# Substitutions in a nanobody modelled against a HEPN domain protein

The target is a HEPN domain protein from the Parcubacteria group, possibly one domain of a longer chain: MNQEEIVEYWIKASDSDFELSKNLFSNKRFSYCLFFVHLSTEKLLKGLIVHKTSNPAPYEHNLVRLAEAAGIKYSEEQLAVKL

The starting binder is a nanobody (VHH): DVQLVESGGGLVQPGGSLRLSCAASGRTSLVFATGWFRQAPGKEREFVVAIARRGGTVDAVSLEGRFTISRDNAKNTVYLQINSLRPEDTAVYYCASELLLSDGEVTSPEGYDYWGQGTLVTVSS

Predicted complex (target, then binder):
């Protein structure tokens, strides 16, 4: 896959996990919801890393390290809205 | 490579309501935020409201919650509901999209990569 296709892969996978987390929230399965929110965010950040750096997505699960690798500089308000 | 087309503007009476539409086409799968801005004659472009990919919203506090954003993903369309219209709401309304998490703030025009041509809202005085 080219870079664009790889980025779209990560973004769509993130969307899928996020939709699942919303369903889990509405069913009051909150710990499962949080797990899929985490996975969704991880995949989003991996898509951003591929886009910004043209490197393969890192094998990483720590959101702070992924955000740093993606070069994210968000205010607290932007974080609450965007992530 | 996102195209945005606003619609729904027109002439309305004070106290009335309008719903504006922002239809998106092109590479919309990479859009991370959509915002509404407005520009009255002789004034700078002003932030109205934005919606992020995951549904979070930010609105301008000065507009007192009269402006509500929503999104229909199946239609790639973002809506702006304007209630309790006032003559000072007269402006050209623009939608804008942020591609792939730019460094700009969602409340600032510099945070948006693509813009529509605008739709005029006129509130009679």
């Amino acid at each position: 896959m080219n870079q664009e296709e790889i980025v779209e892969y990560w973004i769509k996978a993130s969307d899928s996990d996020f939709e699942l987390s919303k369903n889990l929230f509405s069913n009051k399965r909150f710990s499962y919801c949080l797990f899929f929110v985490h996975l969704s965010t991880e995949k989003l950040l991996k898509g951003l890393i591929v886009h910004k750096t043209s490197n393969p997505a890192p094998y990483e699960h720590n959101l702070v390290r992924l955000a740093e690798a993606a070069g994210i500089k968000y205010s607290e308000e932007q974080l609450a809205v965007k992530l | 490579d996102v195209q945005l087309v606003e619609s729904g503007g027109g002439l309305v009476q004070p106290g009335g309501s309008l719903r504006l539409s922002c239809a998106a086409s092109g590479r919309t799968s990479l859009v991370f935020a959509t915002g509404w801005f407005r520009q009255a004659p002789g004034k700078e472009r002003e932030f109205v409201v934005a919606i992020a990919r995951r549904g979070g919203t930010v609105d301008a506090v000065s507009l007192e919650g009269r402006f509500t954003i929503s999104r229909d993903n199946a239609k790639n369309t973002v809506y702006l509901q304007i209630n309790s219209l006032r003559p000072e709401d007269t402006a050209v309304y623009y939608c804008a999209s942020e591609l792939l998490l730019s460094d700009g703030e969602v409340t600032s025009p510099e945070g948006y990569d693509y813009w529509g041509q605008g739709t005029l809202v006129t509130v009679s005085s």

The target site combines helical hydrophobic residues, including Ile11, Phe18, Leu44 and Leu48, with charged ones such as Glu4, Glu8, Asp15 and Lys82. It also takes in a loop at Ile72 to Tyr74 and the last residue shown, Leu83. Numbering runs sequentially along each chain and follows no antibody scheme.

All structures and effects on binding described here come from computation, not experiment. Each mutant is made from, and compared with, the best design so far, called the parent sequence.

## 1. Leu100 to Thr

Changing Leu100 to Thr in CDR3 raises predicted affinity. The leucine lay against target His51, whereas the threonine meets target Lys52. Binder Leu30 takes over His51, while binder Phe32 and Arg53 gain contacts with target Leu83 and Leu44, respectively. Contacts with target Ile11, Val81 and the Ser40 backbone are lost. The smaller side chain may let the nanobody settle differently into the site. Thr100 is carried forward.

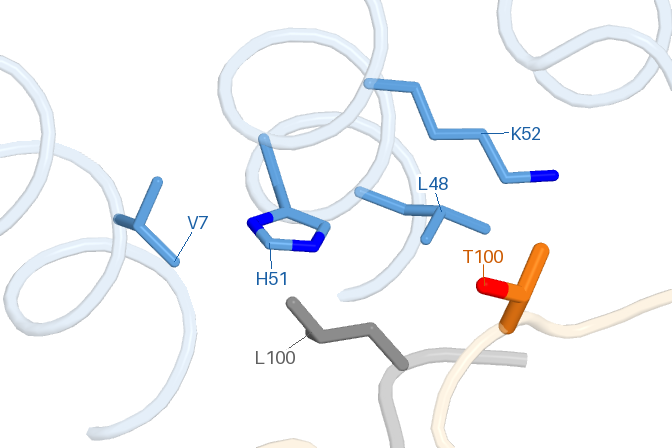
Leu100 to Thr near target Val7, Leu48, His51 and Lys52, with the old side chain gray, the new one orange and target residues blue. Throughout, dashed lines are the polar contacts of just the one model drawn; only those that persist from model to model count as bonds in the text.

## 2. Leu99 to Val, Ser102 to Gln, Asp103 to Tyr

With Leu99 to Val, Ser102 to Gln and Asp103 to Tyr in CDR3, predicted affinity is lower. Val99 only grazes target Leu48, and Gln102 keeps the serine's backbone hydrogen bond to target Tyr74. Tyr103 trades packing against Tyr74 for a backbone bond to it and contact with target Lys73. Binder Thr100 loses target Lys52, though target Lys82 gains contacts. These mixed changes single out no culprit, and the mutant is dropped.

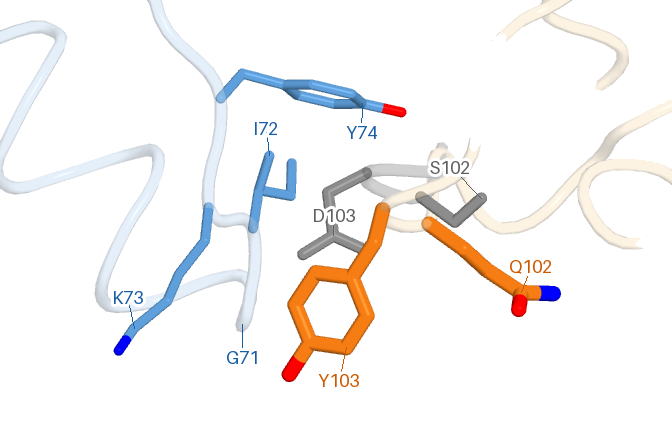
Asp103 to Tyr and Ser102 to Gln beside target Gly71 to Tyr74.

## 3. Phe32 to Ser

Replacing Phe32 with Ser in CDR1 makes predicted affinity fall sharply. The phenyl ring rested against target Leu44, Leu48 and Leu83, and without it the nanobody cannot be placed reliably. A small polar side chain probably leaves this hydrophobic patch uncovered. Phe32 stays.

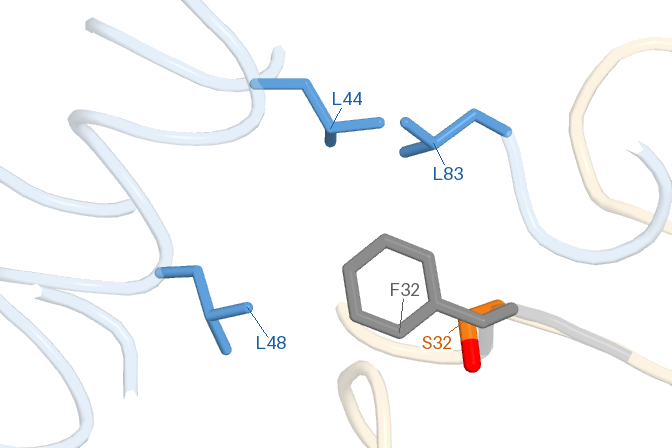
Phe32 to Ser facing target Leu44, Leu48 and Leu83.

## 4. Glu98 to Asp, Asp103 to Tyr, Gly111 to Ala

The CDR3 mutant combining Glu98 to Asp, Asp103 to Tyr and Gly111 to Ala is predicted to bind more tightly. Asp98 preserves the salt bridge to target Lys82, which Ala111 brushes and the backbone of binder Ser102 now hydrogen-bonds. Tyr103 retains packing against target Tyr74 and adds a backbone bond to it. Binder Thr100 loses its contact with target Lys52.

The added bonds may secure CDR3, but no one substitution can take the credit. All three enter the parent sequence.

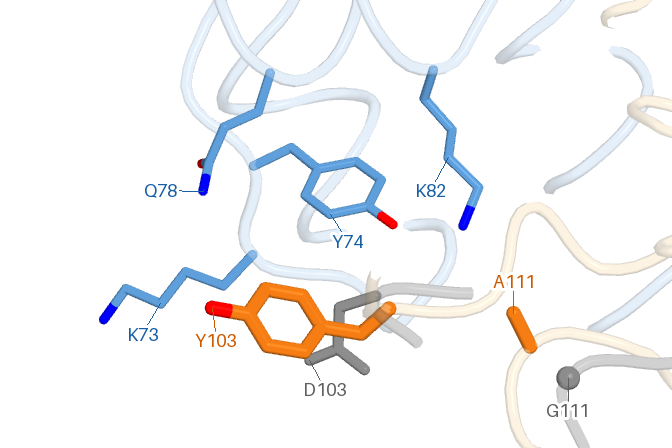
Asp103 to Tyr and Gly111 to Ala with target Lys73, Tyr74, Gln78 and Lys82.

## 5. Thr57 to Ile, Leu99 to Val

The modelled interface improves with Thr57 to Ile in CDR2 and Leu99 to Val in CDR3. The contacts do not explain why: position 57 has no lasting target contact with either residue, and position 99 just skims target Leu48 with both. Both substitutions are kept. Val99 and Tyr103 have now each appeared in a gain, which casts suspicion on Gln102 in mutant 2 without proving it responsible.

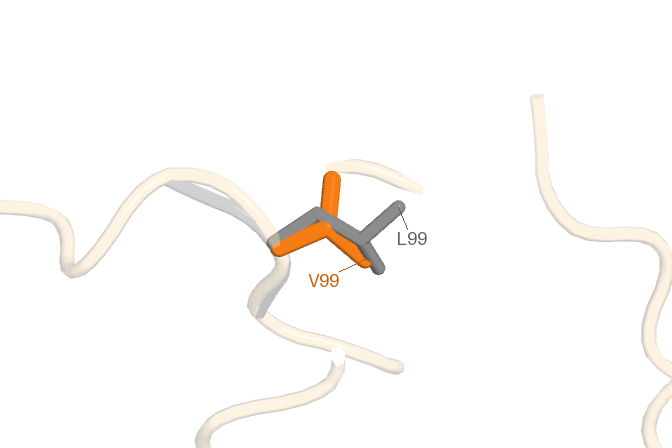
Leu99 to Val, with no target residue near enough to draw.

## 6. Leu30 to Tyr, Tyr103 to Val

Pairing Leu30 to Tyr in CDR1 with Tyr103 to Val in CDR3 has a strongly negative predicted effect. Leu30 sat among target Val7, Ile11 and His51, and Tyr103 lay against target Tyr74. No dependable binding mode emerges for the mutant. Tyrosine may crowd the first spot, or valine may cover too little of the second. Neither is retained.

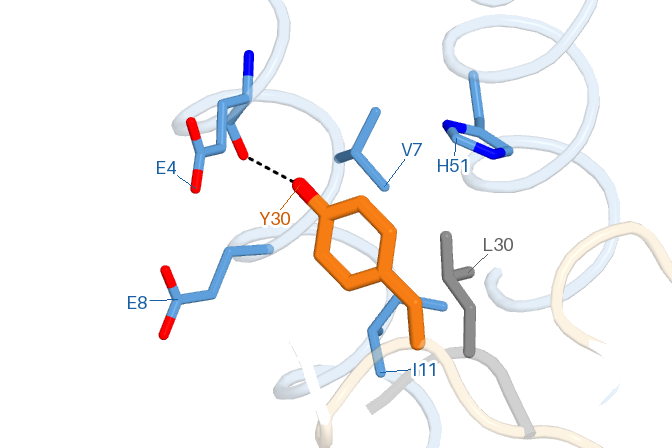
Leu30 to Tyr among target Glu4, Val7, Glu8, Ile11 and His51.

## 7. Ser29 to Arg

Changing Ser29 to Arg in CDR1 leaves predicted affinity essentially unchanged. The serine's hydrogen bond to target Glu8 gives way to salt bridges with Glu8 and Asp15, plus contact with target Lys12. The cost of desolvating charges and restraining a long side chain may cancel the benefit, so more contacts need not make a better design. The parent sequence keeps Ser29.

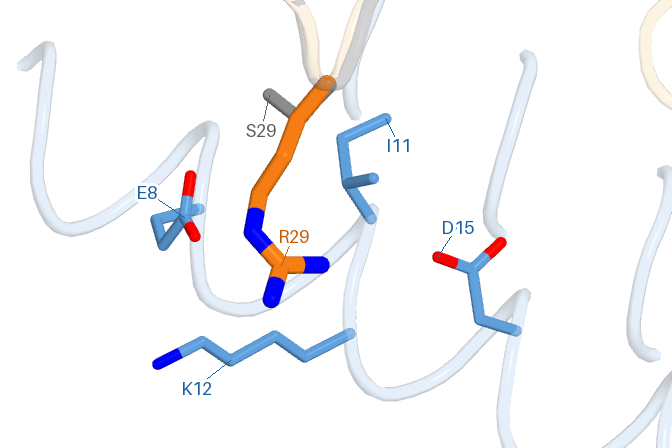
Ser29 to Arg alongside target Glu8, Ile11, Lys12 and Asp15.

## 8. Thr100 to Tyr

With Thr100 to Tyr in CDR3, predicted affinity is much lower. The threonine made only glancing contact with target Leu48, Lys52 and Ile72, and the mutant's placement is uncertain. Since threonine also outperformed leucine, this position seems to have little room for bulk. Thr100 remains.

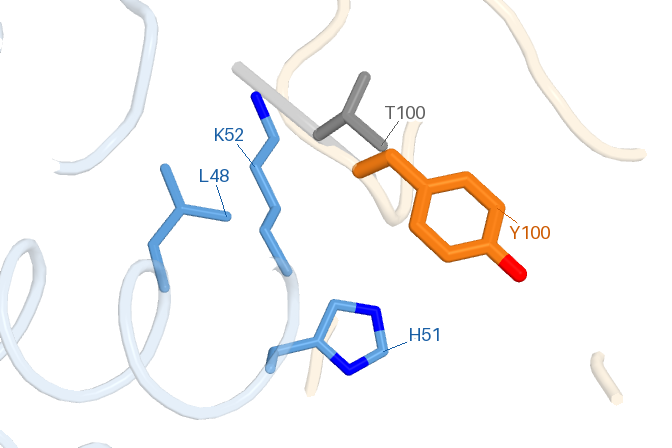
Thr100 to Tyr near target Leu48, His51 and Lys52.

## 9. Phe32 to Leu

The Phe32 to Leu mutant in CDR1 is predicted to bind far more weakly. Leucine still reaches target Leu44 and Leu83 but misses Leu48. Binder Leu30 loses target Val7 and binder Arg53 loses target Leu44, and new CDR3 contacts with target Lys52 and Tyr74 do not compensate. Hydrophobicity alone appears insufficient: the broad ring is probably needed to span all three leucines. The substitution is discarded.

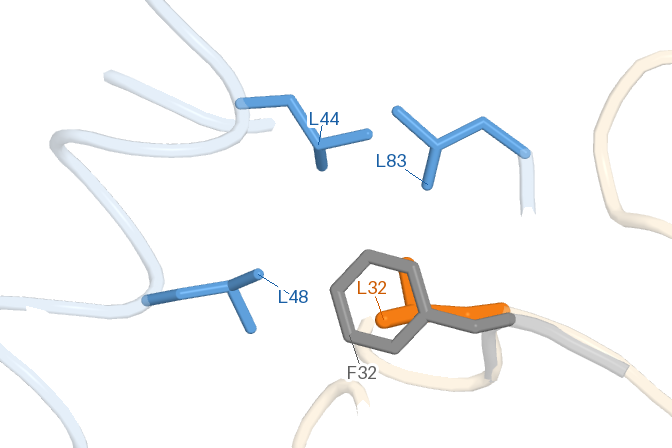
Phe32 to Leu with target Leu44, Leu48 and Leu83.

## 10. Phe32 to Lys, Arg54 to Phe, Gly104 to Asp

Combining Phe32 to Lys in CDR1, Arg54 to Phe in CDR2 and Gly104 to Asp in CDR3 makes the modelled interface deteriorate severely. In the parent sequence, Arg54 contacts target Phe18 and Leu83, hydrogen-bonds to target Ser40 and Thr41, and pairs backbones with Leu83. The Gly104 backbone bonds to target Tyr74 and Lys82.

The mutant has no trustworthy placement. A charge at position 32, facing the target's leucines, could alone account for this, so the other substitutions cannot be judged. None is kept.

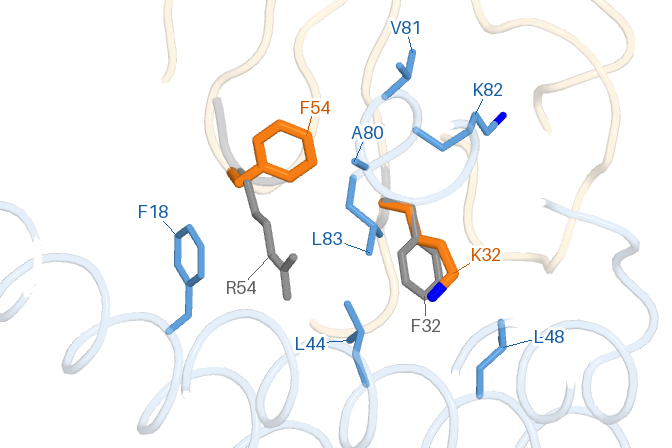
Arg54 to Phe and Phe32 to Lys, laid onto the parent's pose, near target Phe18, Leu44, Leu48 and Ala80 to Leu83.

## 11. Arg27 to His

Predicted affinity falls steeply when Arg27 in CDR1 becomes His. The arginine hydrogen-bonded to target His51, whereas histidine makes only faint contact with target Glu4. Being shorter and mostly neutral, it probably lacks both the reach and the charge that suit this acidic end of the site. Arg27 is retained.

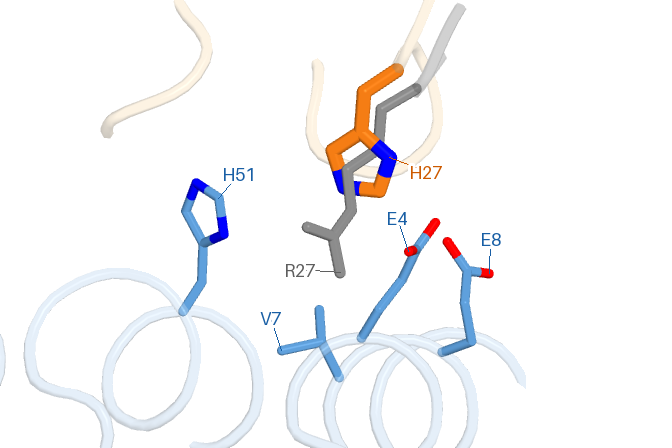
Arg27 to His near target Glu4, Val7, Glu8 and His51.

## 12. Phe32 to Leu, Arg54 to Ile, Asp98 to Asn

Phe32 to Leu in CDR1, Arg54 to Ile in CDR2 and Asp98 to Asn in CDR3 together give much lower predicted affinity. The modelling settles on no reliable arrangement. Isoleucine cannot supply the side-chain hydrogen bonds of Arg54, and neutral asparagine cannot form a salt bridge with target Lys82. However, Leu32 was already very damaging alone, so the cost of the other two is unknown. The parent sequence stands.

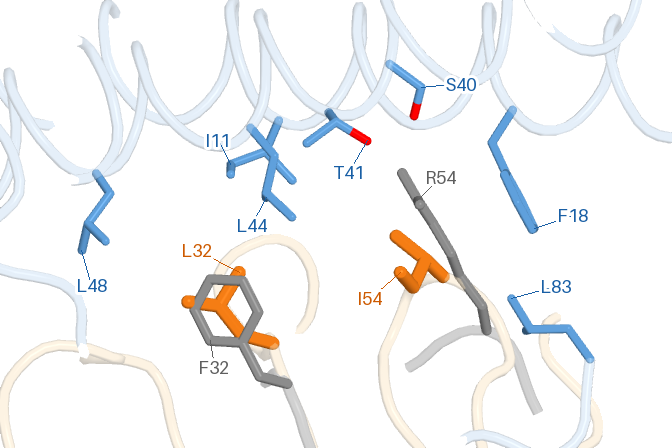
Arg54 to Ile and Phe32 to Leu with target Ile11, Phe18, Ser40, Thr41, Leu44, Leu48 and Leu83.

## 13. Arg27 to Val, Ser29 to Leu, Leu101 to Tyr

For Arg27 to Val and Ser29 to Leu in CDR1, with Leu101 to Tyr in CDR3, the predicted effect is strongly negative. Val27 loses touch with the target, and Leu29 rests against target Glu8 without the serine's hydrogen bond. Tyr101 keeps target Leu48, Ile72 and Lys82 but exchanges Leu83 for Leu79, bonding to its backbone.

Binder Ser102 and Gly104 both lose their backbone bonds to target Tyr74. The larger ring may displace CDR3, though losing Arg27 could itself explain the decline. All three are set aside.

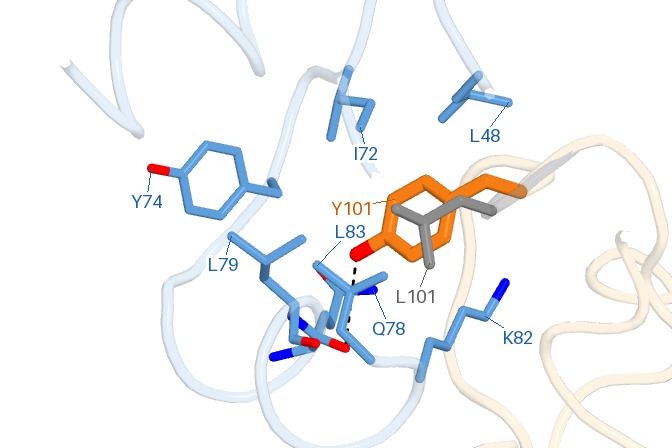
Leu101 to Tyr among target Leu48, Ile72, Tyr74, Gln78, Leu79, Lys82 and Leu83.

## 14. Tyr103 to Trp

Exchanging Tyr103 for Trp in CDR3 lowers predicted affinity greatly. The tyrosine lay against target Tyr74, and the mutant cannot be positioned with confidence. The larger indole may fit poorly beside this target loop, suggesting that aromatic character is not enough. Tyr103 stays.

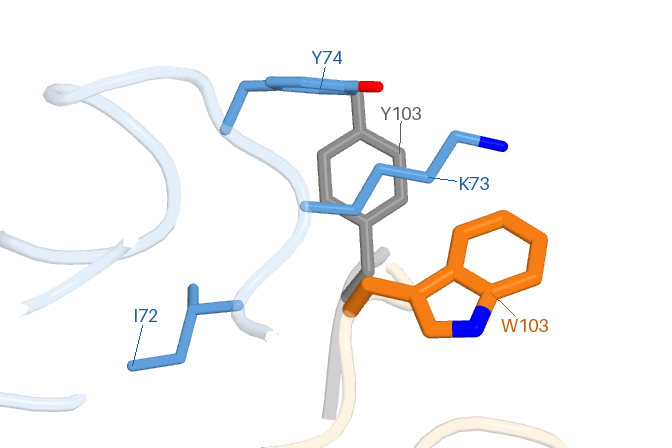
Tyr103 to Trp beside target Ile72, Lys73 and Tyr74.

## 15. Arg54 to Ser, Ser102 to Leu

With Arg54 to Ser in CDR2 and Ser102 to Leu in CDR3, the nanobody is predicted to bind much more weakly. Its orientation becomes uncertain. Serine is probably too short to replace arginine between target Phe18, Ser40 and Thr41. Ser102 bonded to target Tyr74 and Lys82 through its backbone, which leucine might disturb indirectly. The two effects cannot be separated, and neither substitution is adopted.

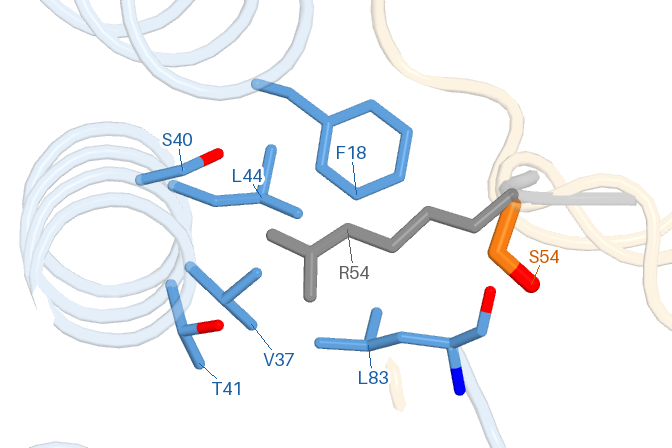
Arg54 to Ser, laid onto the parent's pose, near target Phe18, Val37, Ser40, Thr41, Leu44 and Leu83.

## 16. Ala52 to Leu

With Ala52 to Leu in CDR2, predicted affinity rises. Alanine only brushed target Lys82 and Leu83, while leucine sits firmly against Leu83. The longer nonpolar side chain likely fills spare room beside a target residue that binder Phe32 and Arg54 already contact. Leu52 joins the parent sequence.

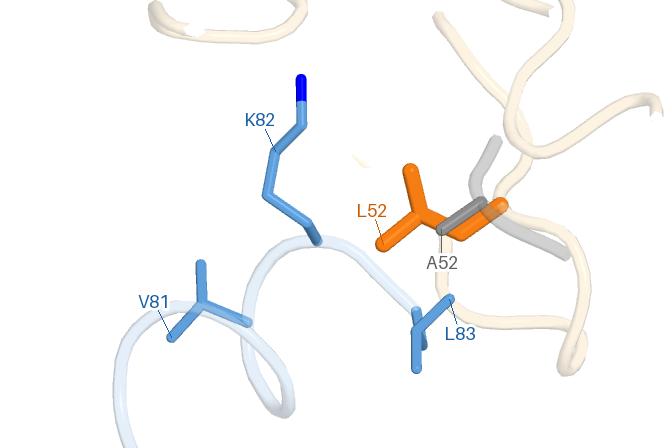
Ala52 to Leu next to target Val81, Lys82 and Leu83.

## 17. Leu101 to Thr

The modelled interface deteriorates sharply when Leu101 in CDR3 becomes Thr. Leucine nestled among target Leu48, Ile72, Tyr74 and Lys82, but threonine holds no consistent contact. Also lost are the salt bridge from binder Arg27 to target Glu4, the packing of binder Leu52 against target Leu83, and the backbone bond from binder Ser102 to target Tyr74. Such scattered losses suggest that Leu101 anchors the whole pose, and it is kept.

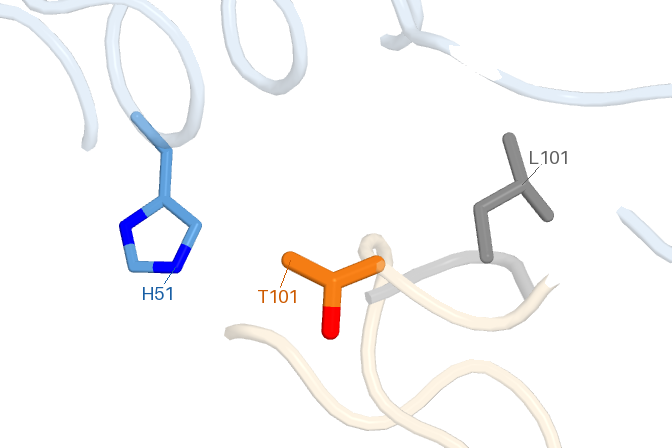
Leu101 to Thr, with the old binder laid onto the new pose and target His51 drawn.

## 18. Arg54 to Thr

Arg54 to Thr in CDR2 has a large negative predicted effect, and no convincing complex emerges. This mutant isolates position 54. Threonine can form hydrogen bonds, but probably cannot reach target Ser40 and Thr41 while covering Phe18 and Leu83. The parent sequence is unchanged.

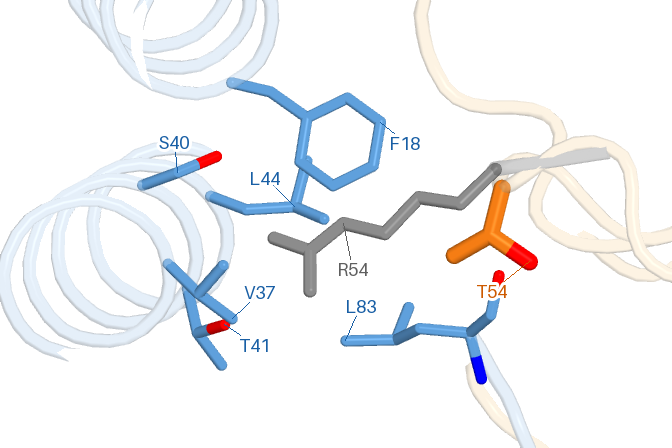
Arg54 to Thr, laid onto the parent's pose, near target Phe18, Val37, Ser40, Thr41, Leu44 and Leu83.

## 19. Arg54 to Asn

Changing Arg54 to Asn in CDR2 also leaves predicted affinity far lower, with the binding mode unresolved. The amide can donate hydrogen bonds, yet lacks arginine's length and charge. Every replacement tried here is consistent with a need for a long side chain that both packs near target Phe18 and bonds to Ser40 and Thr41. Arg54 remains.

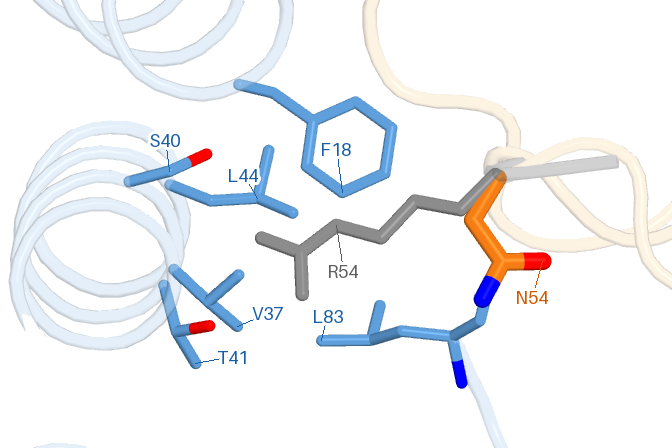
Arg54 to Asn, laid onto the parent's pose, with target Phe18, Val37, Ser40, Thr41, Leu44 and Leu83.

## The final design

Mutant 16 is the best overall, with a confidently modelled interface and much higher predicted affinity than the starting nanobody. It carries Ala52 to Leu, Thr57 to Ile, Glu98 to Asp, Leu99 to Val, Leu100 to Thr, Asp103 to Tyr and Gly111 to Ala.

Its sequence is: DVQLVESGGGLVQPGGSLRLSCAASGRTSLVFATGWFRQAPGKEREFVVAILRRGGIVDAVSLEGRFTISRDNAKNTVYLQINSLRPEDTAVYYCASDVTLSYGEVTSPEAYDYWGQGTLVTVSS

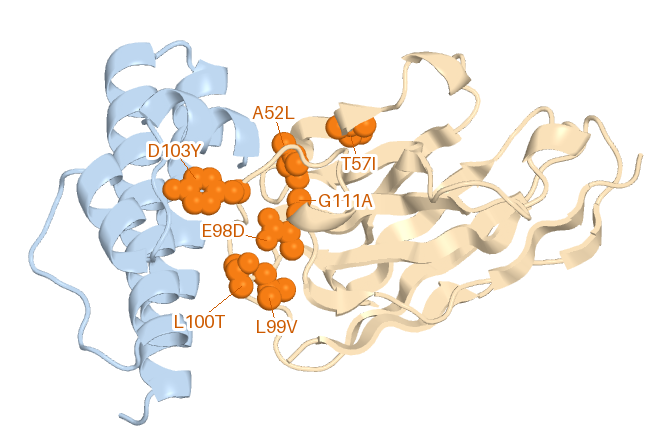
The whole final complex, with the target pale blue, the binder pale orange and side chains that differ from the start as orange spheres.

## What this target wants from a binder

The predictions favor a closely fitted hydrophobic center. Binder Phe32 spans target Leu44, Leu48 and Leu83, binder Leu101 sits among target Leu48, Ile72, Tyr74 and Lys82, and binder Leu52 adds packing against target Leu83. Because Leu83 ends the modelled chain, its surroundings could differ in a longer protein.

Around that center, they favor long, positively charged side chains at binder positions 54 and 27. Arg54 reaches target Phe18, Ser40 and Thr41, and Arg27 reaches target Glu4 and His51. CDR3 does best with compact Thr100 and with Tyr103 against target Tyr74, while the backbone of binder residues 102 to 104 bonds to target Tyr74 and Lys82. Binder Leu30 against target Val7 and Ile11, and the salt bridges from binder Arg53 to target Asp15 and binder Asp98 to target Lys82, persist in the best design, though none is tested alone.

The predictions argue against shrinking binder Phe32 or Leu101, shortening either of the arginines at 27 and 54, adding bulk at position 100, or enlarging Tyr103 to tryptophan. Extra salt bridges from position 29 bring no predicted gain.